Redesigning a Minibinder Against a ParB-like Nuclease Family Protein

The target is a ParB-like nuclease family protein from Clostridia; the sequence shown may be one domain of it. The binder is a 73-residue minibinder. Structures and verdicts alike are computed, resting on a model's own reading of the interface, and nothing here was measured.

Target: MRQRYYFATDNGMLIWDVDSMLKAIENNPKDFELRLVDTDVLLRENQDAAVNETYAMETNLEKPCVLAEVGKDHYLLLDGNHRLRKAVREKLSCIICYCLKEEQHQKYIEHYRPKEYERVMAGY
Starting design: NLFLVKGVSAELYDKLQEYIKDDKEIMILLAKYFNAKGDEKKQEKIKKKIVKEFKKKYPGGDWKNLLEEIFKQ

Predicted starting complex, target first:
């Protein structure tokens, strides 16, 4: 099953090819920054995104989640919504994430157009 | 702030991040340390593992005072 992440605002929709992004991280993990992430803050910012991961059965909390930077201090949780839910249920204070800068994750947006990206994000 | 672990200042975390930003093994140990808050024996065991990894991977680095501040949280 090919994993995609969709993100919609009043200004349109963006779709990330998450499977290709995860493969790129696996192949060159030192190109991507790891960070400790506050579980409660991430949950508050990604409540709607957890629905998009209903078929992803990932229970290994040592596997880093994946965040995409979409603005100053604004991130989308592209992978790991089930791991986040597990961490919340286990009352864990933090989880581990790869944090991809805009230039790193935009490569995995299907049919990427810079003006469309900026227009969709302006509706965020 | 998404990247703040409760009780750790942004400045302190940024200094820690400079050492460990691509070190998955140490990052996992730190997550386990913070997630074991309230279990002093478990935290102490993990703390020793973290110090051992820093000695192995960053010999001659100035991280000892940094880790002491992190562990006081």
């Amino acid at each position: 099953m090919r994993q995609r992440y969709y993100f919609a605002t009043d200004n349109g929709m963006l779709i990330w090819d998450v499977d290709s992004m995860l493969k790129a991280i696996e192949n060159n993990p030192k190109d991507f920054e790891l960070r400790l992430v506050d579980t409660d803050v991430l949950l508050r910012e990604n409540q709607d995104a957890a629905v998009n991961e209903t078929y992803a059965m990932e229970t290994n909390l040592e596997k880093p989640c994946v965040l995409a930077e979409v603005g100053k201090d604004h991130y989308l949780l592209l992978d790991g919504n089930h791991r986040l839910r597990k961490a919340v249920r286990e009352k864990l204070s933090c989880i581990i994430c790869y944090c991809l800068k805009e230039e790193q994750h935009q490569k995995y947006i299907e049919h990427y157009r810079p003006k469309e990206y900026e227009r969709v994000m302006a509706g965020y | 702030n998404l990247f703040l672990v409760k009780g750790v200042s942004a400045e302190l975390y940024d200094k820690l991040q400079e050492y460990i930003k691509d070190d998955k093994e140490i990052m996992i140990l730190l997550a386990k340390y913070f997630n074991a808050k309230g279990d002093e024996k478990k935290q102490e065991k993990i703390k020793k593992k973290i110090v051992k990894e820093f000695k192995k991977k960053y010999p001659g680095g100035d991280w000892k005072n940094l880790l002491e501040e992190i562990f006081k949280q």

The starting design sat against the target strand running from Leu34 to Asp38 and the neighboring strand around Cys94 to Ile96. Its N-terminal loop placed Leu2 and Phe3 on a largely nonpolar patch that included the target's Val37 and Tyr75. In its first helix, Tyr13, Asp14 and Gln17 met the target's Arg35 and its neighbors. In its second, Met27 and Ala31 packed against the strands, Lys32 paired with the target's Glu62, and Asn35 hydrogen-bonded to Ser93 and to the backbone of Ser93 and Cys94. Each round below is compared with the best design so far.

Round 1. The swaps were p.Val5Ile, p.Ile28Asn, p.Ala31Phe and p.Asn35Phe. Binding verdict for the four together: predicted to be much worsened, so the starting design stayed in place. Before, Val5 touched the target's Leu36, Ile28 lay on Glu62 and Ile96, Ala31 met Ile96, and Asn35 held Ser93 and Cys94. The new complex was not predicted reliably enough to read contacts from. Phenylalanine's side chain cannot make asparagine's hydrogen bonds, which may have contributed, but the four effects cannot be separated.

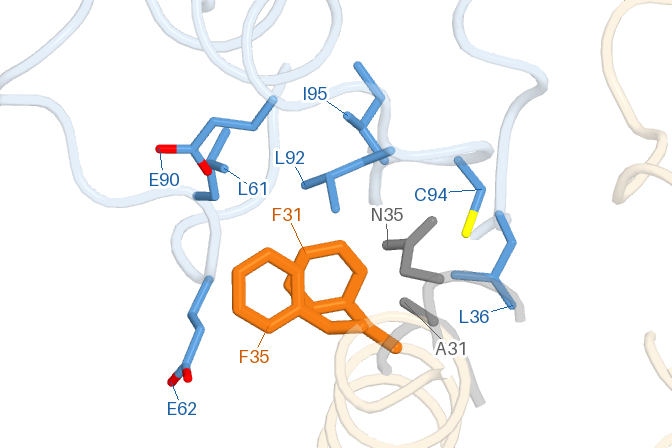
p.Ala31Phe and p.Asn35Phe near the target's Leu61, Leu92 and Cys94, with old side chains gray, new ones orange and target residues blue. The close-ups each come from a single predicted structure, whose polar contacts are dashed; only those that persist from model to model count as bonds in the text.

Round 2. The next set was p.Leu2Ala, p.Phe3Gln, p.Tyr13Arg and p.Gln17Asp. Bearing these substitutions, the binder was predicted to bind much less strongly, and they were dropped. Leu2 and Phe3 had covered the target's Val37 and Tyr75, while Tyr13 and Gln17 had bonded to the backbone of Leu36 and Leu34. Again the modelled placement was too uncertain to show what replaced these contacts. Small or polar side chains probably cover a nonpolar patch less well, though no single swap can be blamed.

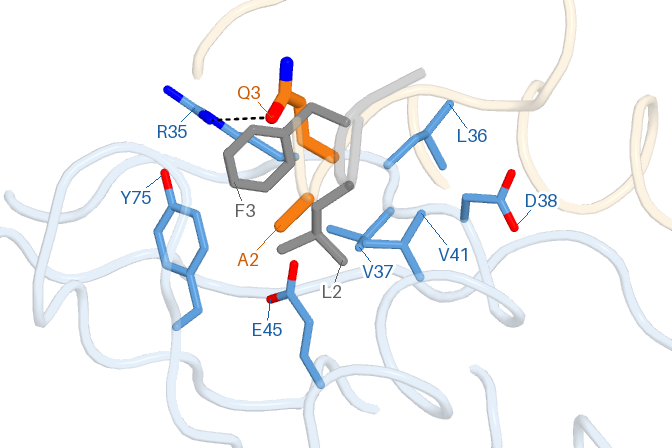
p.Leu2Ala and p.Phe3Gln beside the target's Val37, Val41 and Tyr75.

Round 3. Here p.Leu2Tyr, p.Tyr13His, p.Asp14Glu and p.Lys21Phe were combined. They left the binder's predicted hold on the target about as it was, and the starting design was kept. Tyr2 stayed on Val37, Val41, Leu42 and Tyr75, and also reached the target's Glu45. Glu14 preserved the salt bridge with Arg35, as expected from its matching charge. Position 21 kept its backbone pairing with Leu34, but His13 lost the steady contacts Tyr13 had made with Arg35 and Leu36.

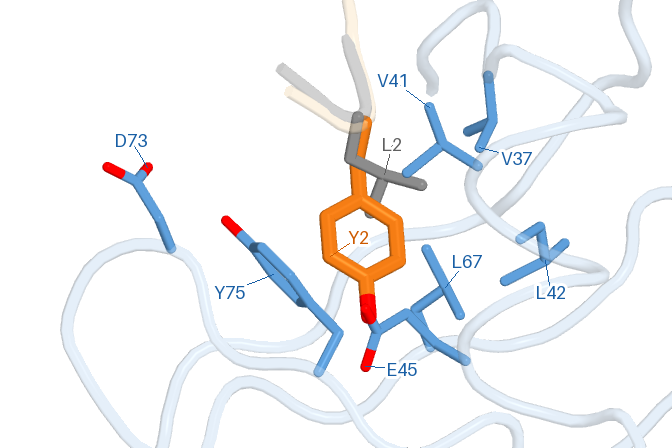
p.Leu2Tyr among the target's Val37, Val41, Leu42 and Tyr75.

Round 4. A single swap, p.Asn35Val, was tested. Relative to the best design so far, it was predicted to disfavor complex formation strongly, and it was not carried forward. Asn35 had packed on the target's Leu92 and hydrogen-bonded to Ser93 and to the backbone of Ser93 and Cys94. Val35 packed on Leu61 instead. The likely reason is that valine's nonpolar side chain cannot form those hydrogen bonds.

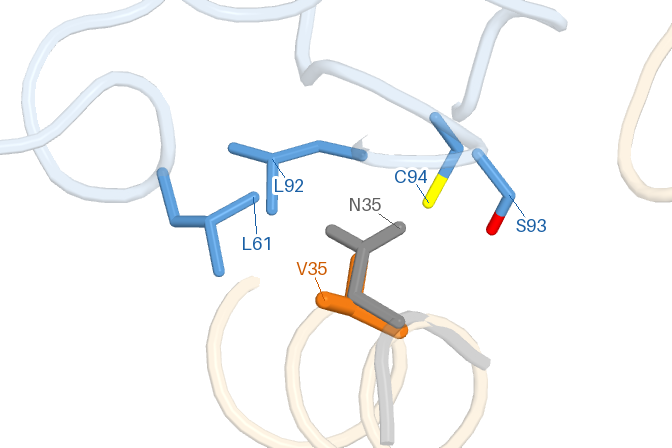
p.Asn35Val near the target's Leu61, Leu92, Ser93 and Cys94.

Round 5. The swaps p.Leu2Phe, p.Gln17His, p.Lys21Pro and p.Ile28Leu were tried together. Binding to the target held about steady, per the model, and the starting design remained the reference. Phe2 still packed on Val37, Val41 and Tyr75, adding Leu67 but losing Leu42 and the backbone pairing with Asp38. His17 kept its bond to the backbone of Leu34, Pro21 its backbone pairing with the same residue, and Leu28 its packing on Glu62 and Ile96. Most of the original character of these contacts survived, which fits the small net effect.

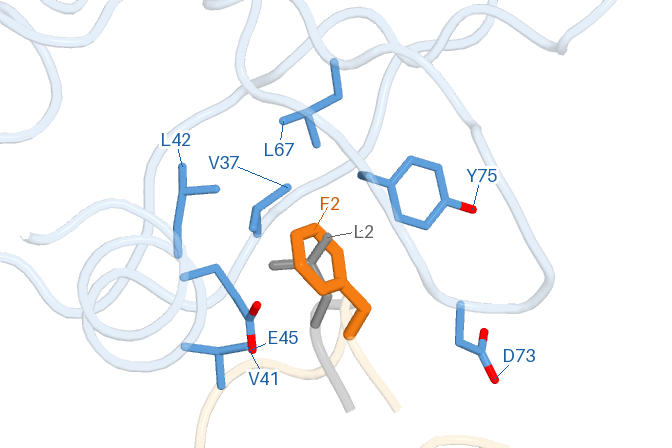
p.Leu2Phe beside the target's Val37, Val41, Leu67 and Tyr75.

Round 6. This set comprised p.Phe3Val, p.Leu4Ile, p.Lys21Arg and p.Phe34Val. The model suggested that it greatly hindered recognition of the target, so none was retained. Val3 kept Arg35 but lost Val37, Tyr75 and Cys99, perhaps because valine is much smaller than phenylalanine. Position 4 made only slight contact before and after. Arg21 lost the backbone pairing with Leu34, and Val34 moved from the target's Leu36 to Cys94. The shares of these losses cannot be told apart.

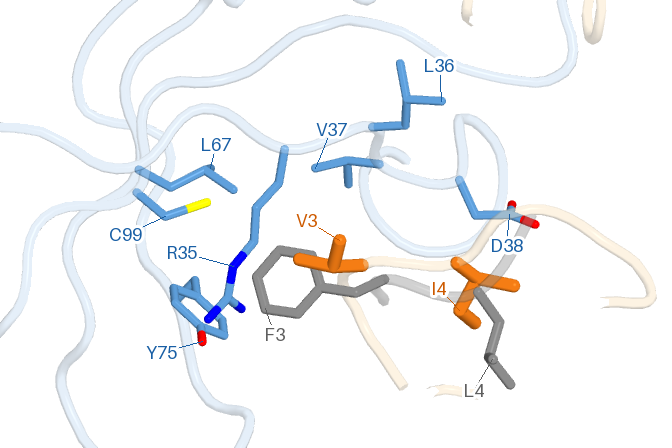
p.Phe3Val and p.Leu4Ile near the target's Arg35, Val37, Asp38 and Tyr75.

Round 7. The swaps were p.Phe3Leu, p.Ala10Ser, p.Asp22Asn and p.Ala31Met. Binding verdict: predicted to be improved, and all four were carried forward. Leu3 settled on the target's Val37, Val41 and Tyr75. Asn22 gave up Asp22's salt bridge with Lys30 but bonded to the backbone of Leu34. Met31 spread from Ile96 to Leu36, Cys94 and Ile95, as a longer nonpolar side chain plausibly could. Position 10 touched nothing steadily in either version. The gain belongs to the set, not to any one member.

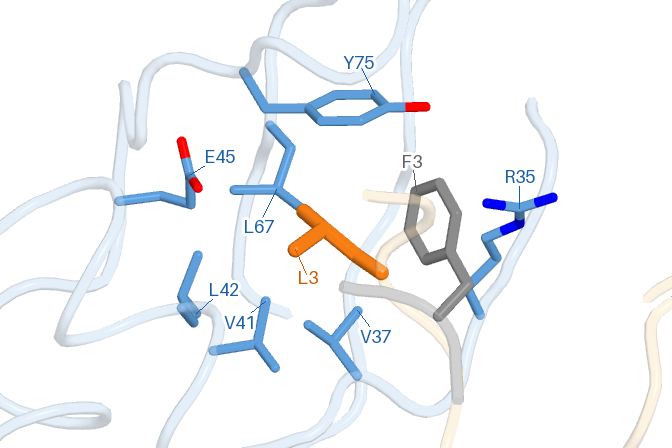
p.Phe3Leu beside the target's Val37, Val41 and Tyr75.

Round 8. On this new background came p.Leu2Gln, p.Leu4Glu, p.Lys6Phe and p.Phe34Leu. Bearing them, the binder was predicted to bind less strongly, and the round 7 design stood. Leu2 had rested on Asp73, where Gln2 made only slight contact. Glu4 lost Leu4's packing on Arg35; opposite charges could in principle attract there, yet no steady contact formed. Phe6 gained Leu36, while Leu34 shifted from Leu36 to Cys94 and lost its backbone bond to Ser93. The combined result assigns no blame.

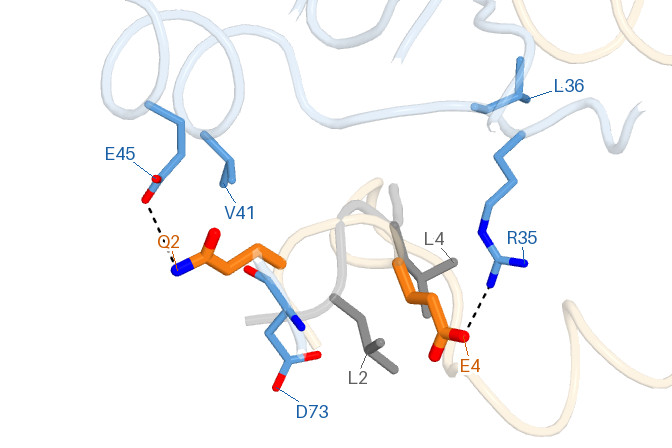
p.Leu2Gln and p.Leu4Glu near the target's Arg35, Val41 and Asp73.

Round 9. Only p.Asn35Met was introduced. It left the binder's predicted hold on the target looser, so asparagine was kept. Met35 still packed on Leu92, but the hydrogen bonds to Ser93 and to the backbone of Ser93 and Cys94 vanished. Elsewhere, the binder's Asp14 regained its salt bridge with Arg35, which did not make up the difference. Losing the polar amide is again the likeliest cause.

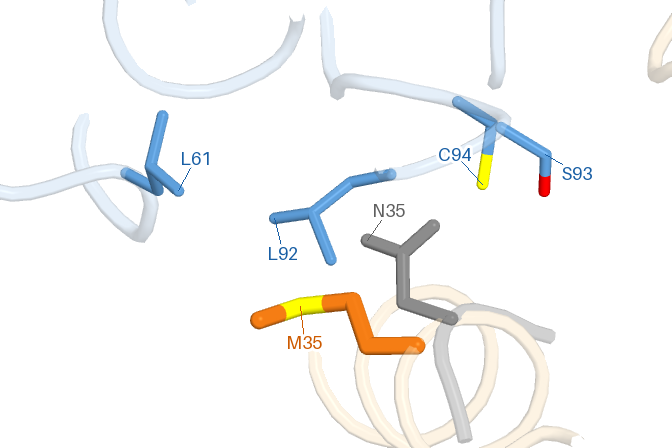
p.Asn35Met near the target's Leu92, Ser93 and Cys94.

Round 10. The round joined p.Leu3Met, p.Tyr13Gln, p.Ile28Arg and p.Met31Leu. Relative to the best design so far, it was predicted to disfavor complex formation strongly, and it was set aside. Met3 kept Val37 and Tyr75. Gln13 kept Arg35 but lost its bond to Glu33, and Arg28 stayed on Glu62. Leu31 lost Leu36 and Ile96, possibly because leucine is less extended than methionine. The binder's Asp14 also came near Glu33, a meeting of like charges. The main cause remains unresolved.

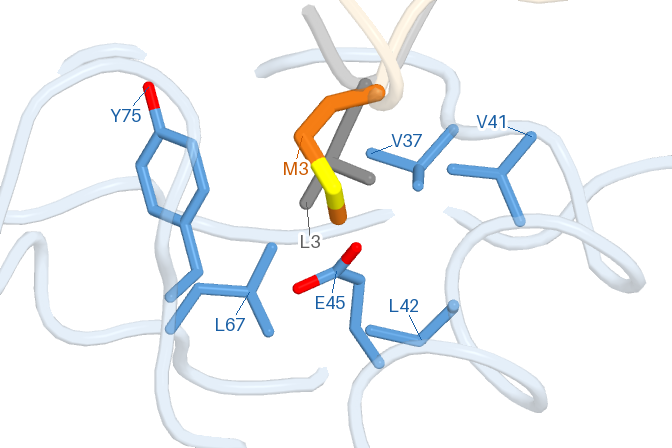
p.Leu3Met beside the target's Val37, Leu42 and Tyr75.

Round 11. The swaps p.Leu2His, p.Leu3Ile, p.Asn22Trp and p.Met27Phe came together. Binding to the target dropped, per the model, and they were not kept. His2 hydrogen-bonded to Glu45 and stayed on Asp73. Ile3 lost Val41 but paired through its backbone with Asp38. Trp22 packed broadly from Lys30 to Leu34, giving up Asn22's bond to the backbone of Leu34, and Phe27 added Ile96. Much of this looks favorable, so the contacts do not explain the decline.

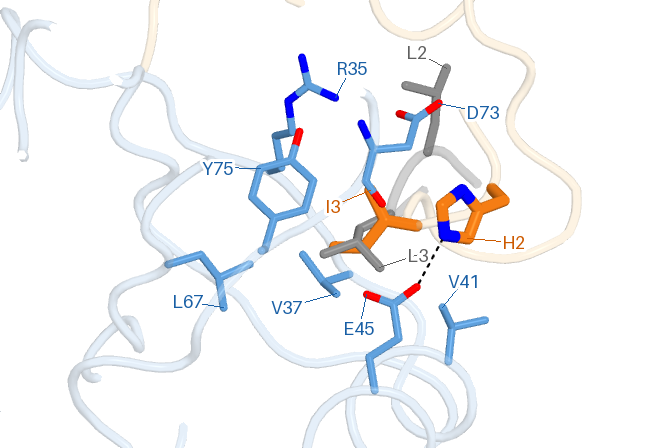
p.Leu2His and p.Leu3Ile near the target's Val37, Glu45, Asp73 and Tyr75.

Round 12. One swap, p.Leu3Phe, restored the starting residue at that position. The model suggested that it made little difference to recognition of the target, and Leu3 was retained. Phe3 covered Val37, Val41 and Tyr75 as Leu3 had, and added Leu42 and Glu45. Both side chains are large and nonpolar, which probably suits this patch. The exchange at position 3 is therefore unlikely to account for round 7's gain by itself.

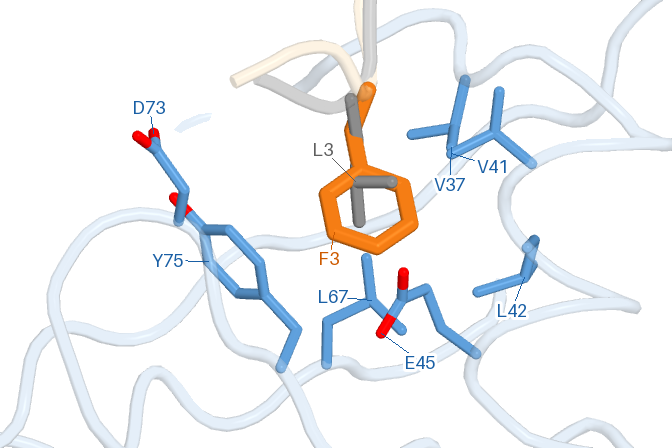
p.Leu3Phe among the target's Val37, Val41, Leu42 and Tyr75.

Round 13. Here p.Asn1Glu, p.Leu4Lys, p.Lys6Glu and p.Phe34Met were combined. Binding verdict: predicted to be worsened, with no change to the best design so far. Asn1's backbone bond to Asp73 gave way to slight contact from Glu1. Lys4 left Arg35 for the edge of Asp38, and Glu6 touched nothing steadily. Met34 moved from Leu36 to Cys94 and lost the backbone bond to Ser93. Adding acids near the target's Asp73 and Asp38 may have been unhelpful, but the swaps were not separated.

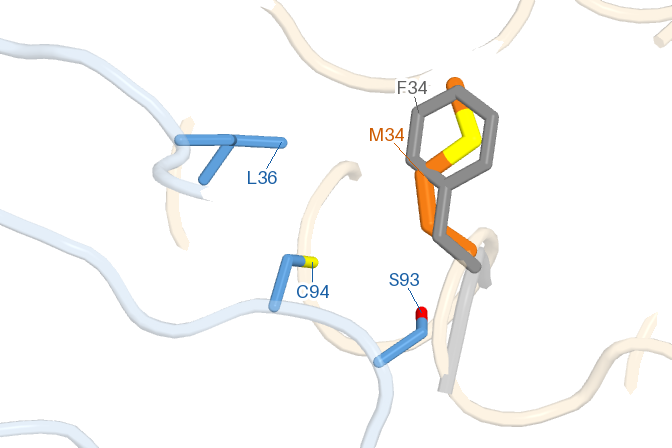
p.Phe34Met near the target's Leu36, Ser93 and Cys94.

Round 14. The single swap was p.Lys24Arg. Bearing it, the binder was predicted to bind with about the same strength, and lysine stayed. Lys24 had packed on the target's Leu34 and Pro64. Arg24 kept Pro64, lost Leu34 and gained a hydrogen bond to the backbone of Glu62. Both side chains are long and positively charged, which fits the even exchange.

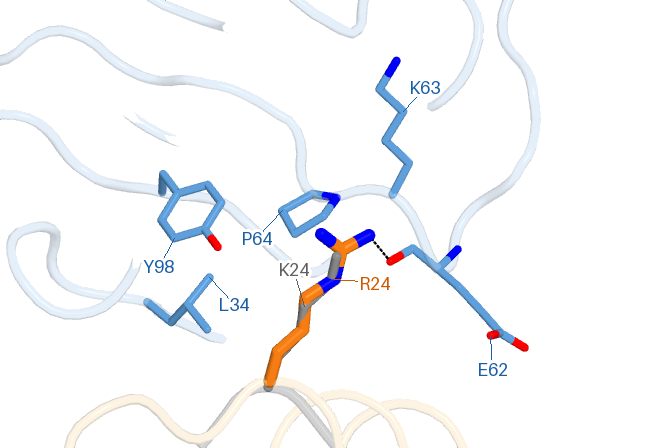
p.Lys24Arg near the target's Leu34, Glu62 and Pro64.

Round 15. Next, p.Leu4Lys was tested alone. It left the binder's predicted hold on the target about as it was, and Leu4 was kept. Lys4 lost the packing on Arg35 and only grazed Leu36 and Asp38. Around it, the binder's Leu2 gained Leu42, while Val5 lost its contacts with Leu36 and Cys94. These changes may have balanced out. On this evidence, Lys4 alone does not account for round 13's decline.

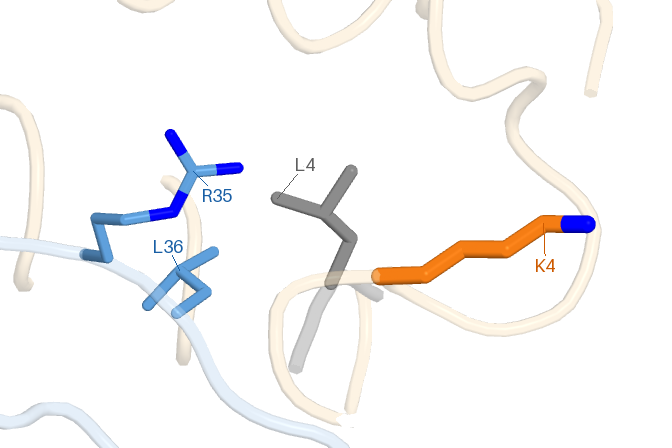
p.Leu4Lys beside the target's Arg35 and Leu36.

Round 16. The swap was p.Met31Arg, on its own. Relative to the best design so far, it was predicted to disfavor complex formation strongly, and Met31 remained. Arg31 still packed on Leu36, Ile95 and Ile96 and added Leu61, but lost Cys94, and the binder's neighboring Lys32 no longer packed on Glu62. The probable problem is a charged group placed among mostly nonpolar target residues.

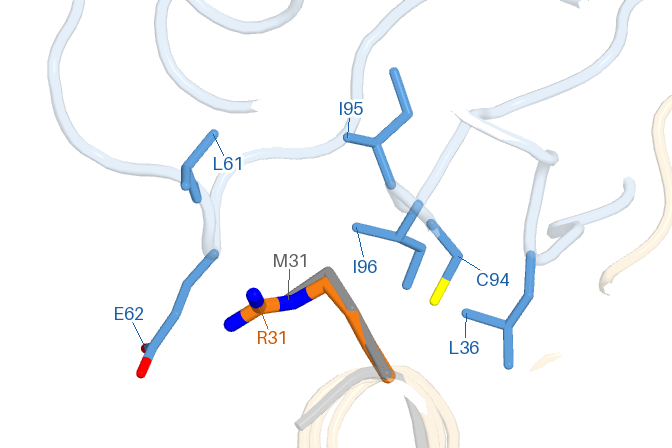
p.Met31Arg among the target's Leu36, Leu61, Cys94 and Ile96.

Round 17. A lone swap, p.Ile20Val, followed. Binding to the target rose, per the model, and Val20 was carried forward. Neither side chain touched the target steadily. Elsewhere, the binder's Lys6 formed a salt bridge with Asp40 and Lys21 packed on Glu33, while Tyr13 exchanged its bonds to Glu33 and the backbone of Leu34 for one to the backbone of Leu36. Any benefit must be indirect, and the contacts do not show how it arose.

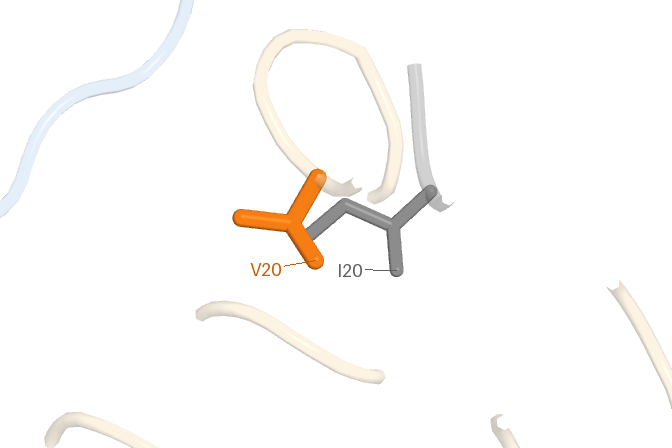
p.Ile20Val in the binder's first helix, with no target residue close enough to be drawn.

Round 18. The swaps p.Lys21Leu, p.Asn22Asp, p.Met27Phe and p.Ile28Val were made on that background. The model suggested that they greatly hindered recognition of the target, and all were rejected. Leu21 lost the salt bridge with Glu33 and the backbone pairing with Leu34. Asp22 packed on Lys30 but lost Asn22's bonds to the backbone of Lys30 and Phe32. Phe27 lost Arg35, while Val28 stayed on Glu62. Removing Lys21's positive charge beside Glu33 may have hurt, although its share is unknown.

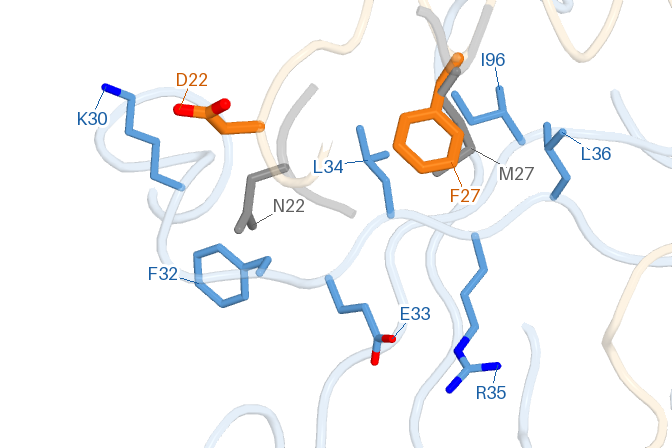
p.Asn22Asp and p.Met27Phe near the target's Lys30, Phe32, Leu34 and Ile96.

Round 19. The set was p.Leu3Tyr, p.Val5Phe, p.Lys21Leu and p.Lys32Glu. Together they left the binder's predicted hold on the target looser, and the round 17 design stood. Tyr3 packed on Arg35, Val37, Tyr75 and Cys99 but lost the backbone pairing with Asp38. Phe5 barely reached Leu36. Leu21 kept its backbone pairing with Leu34 but not the salt bridge with Glu33. Glu32 faced the target's Glu62, probably turning attraction into repulsion, though the other swaps may have mattered too.

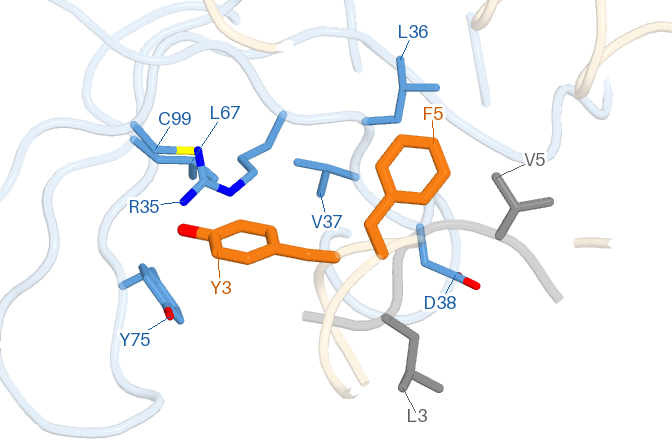
p.Leu3Tyr and p.Val5Phe near the target's Arg35, Leu36, Val37 and Tyr75.

The overall best was the round 17 design, carrying p.Phe3Leu, p.Ala10Ser, p.Ile20Val, p.Asp22Asn and p.Ala31Met. Its predicted improvement over the start was large.

Final design: NLLLVKGVSSELYDKLQEYVKNDKEIMILLMKYFNAKGDEKKQEKIKKKIVKEFKKKYPGGDWKNLLEEIFKQ

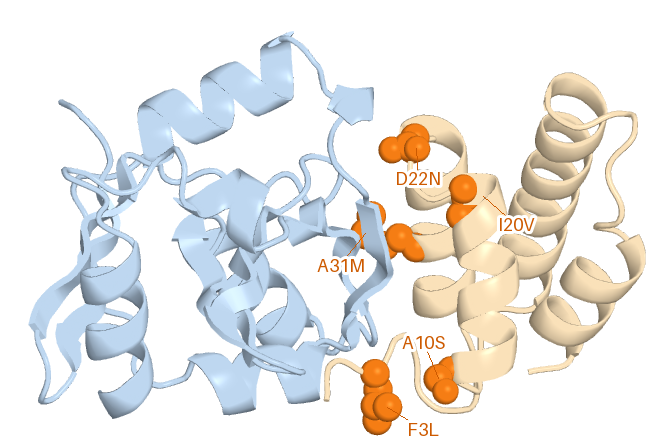
The whole final complex, with the target pale blue, the binder pale orange and the side chains that differ from the start as orange spheres.

What this target wants from a binder, as far as the predictions favor anything, is a nonpolar core edged by well-placed polar groups. The clearest position is 35: asparagine bonds to Ser93 and to the backbone of Ser93 and Cys94, and valine or methionine alone weakened predicted binding. Position 31 favors a long, uncharged side chain against Leu36 and Cys94 to Ile96. Methionine arrived within a successful set, and arginine alone was strongly disfavored.

At positions 2 and 3, large nonpolar or aromatic side chains suit the patch around Val37 and Tyr75. Leucine and phenylalanine were interchangeable at 3, while small or polar replacements appeared only in sets that fared worse. Position 34 seems to prefer phenylalanine on Leu36, and 27 methionine, but their replacements were never tested alone.

Around this core, charge should complement the target: a positive side chain at 32 facing Glu62, and probably at 21 near Glu33, although phenylalanine and proline were tolerated at 21 in the original background. Position 24 accepts lysine or arginine. Asparagine at 22 can bond to the target's backbone, but its separate value is unproven. The things to avoid are charge at 31, loss of the amide at 35 and, more tentatively, acids facing the target's own acids. Finally, valine at 20 shows that a residue away from the interface can matter to the prediction without a visible reason.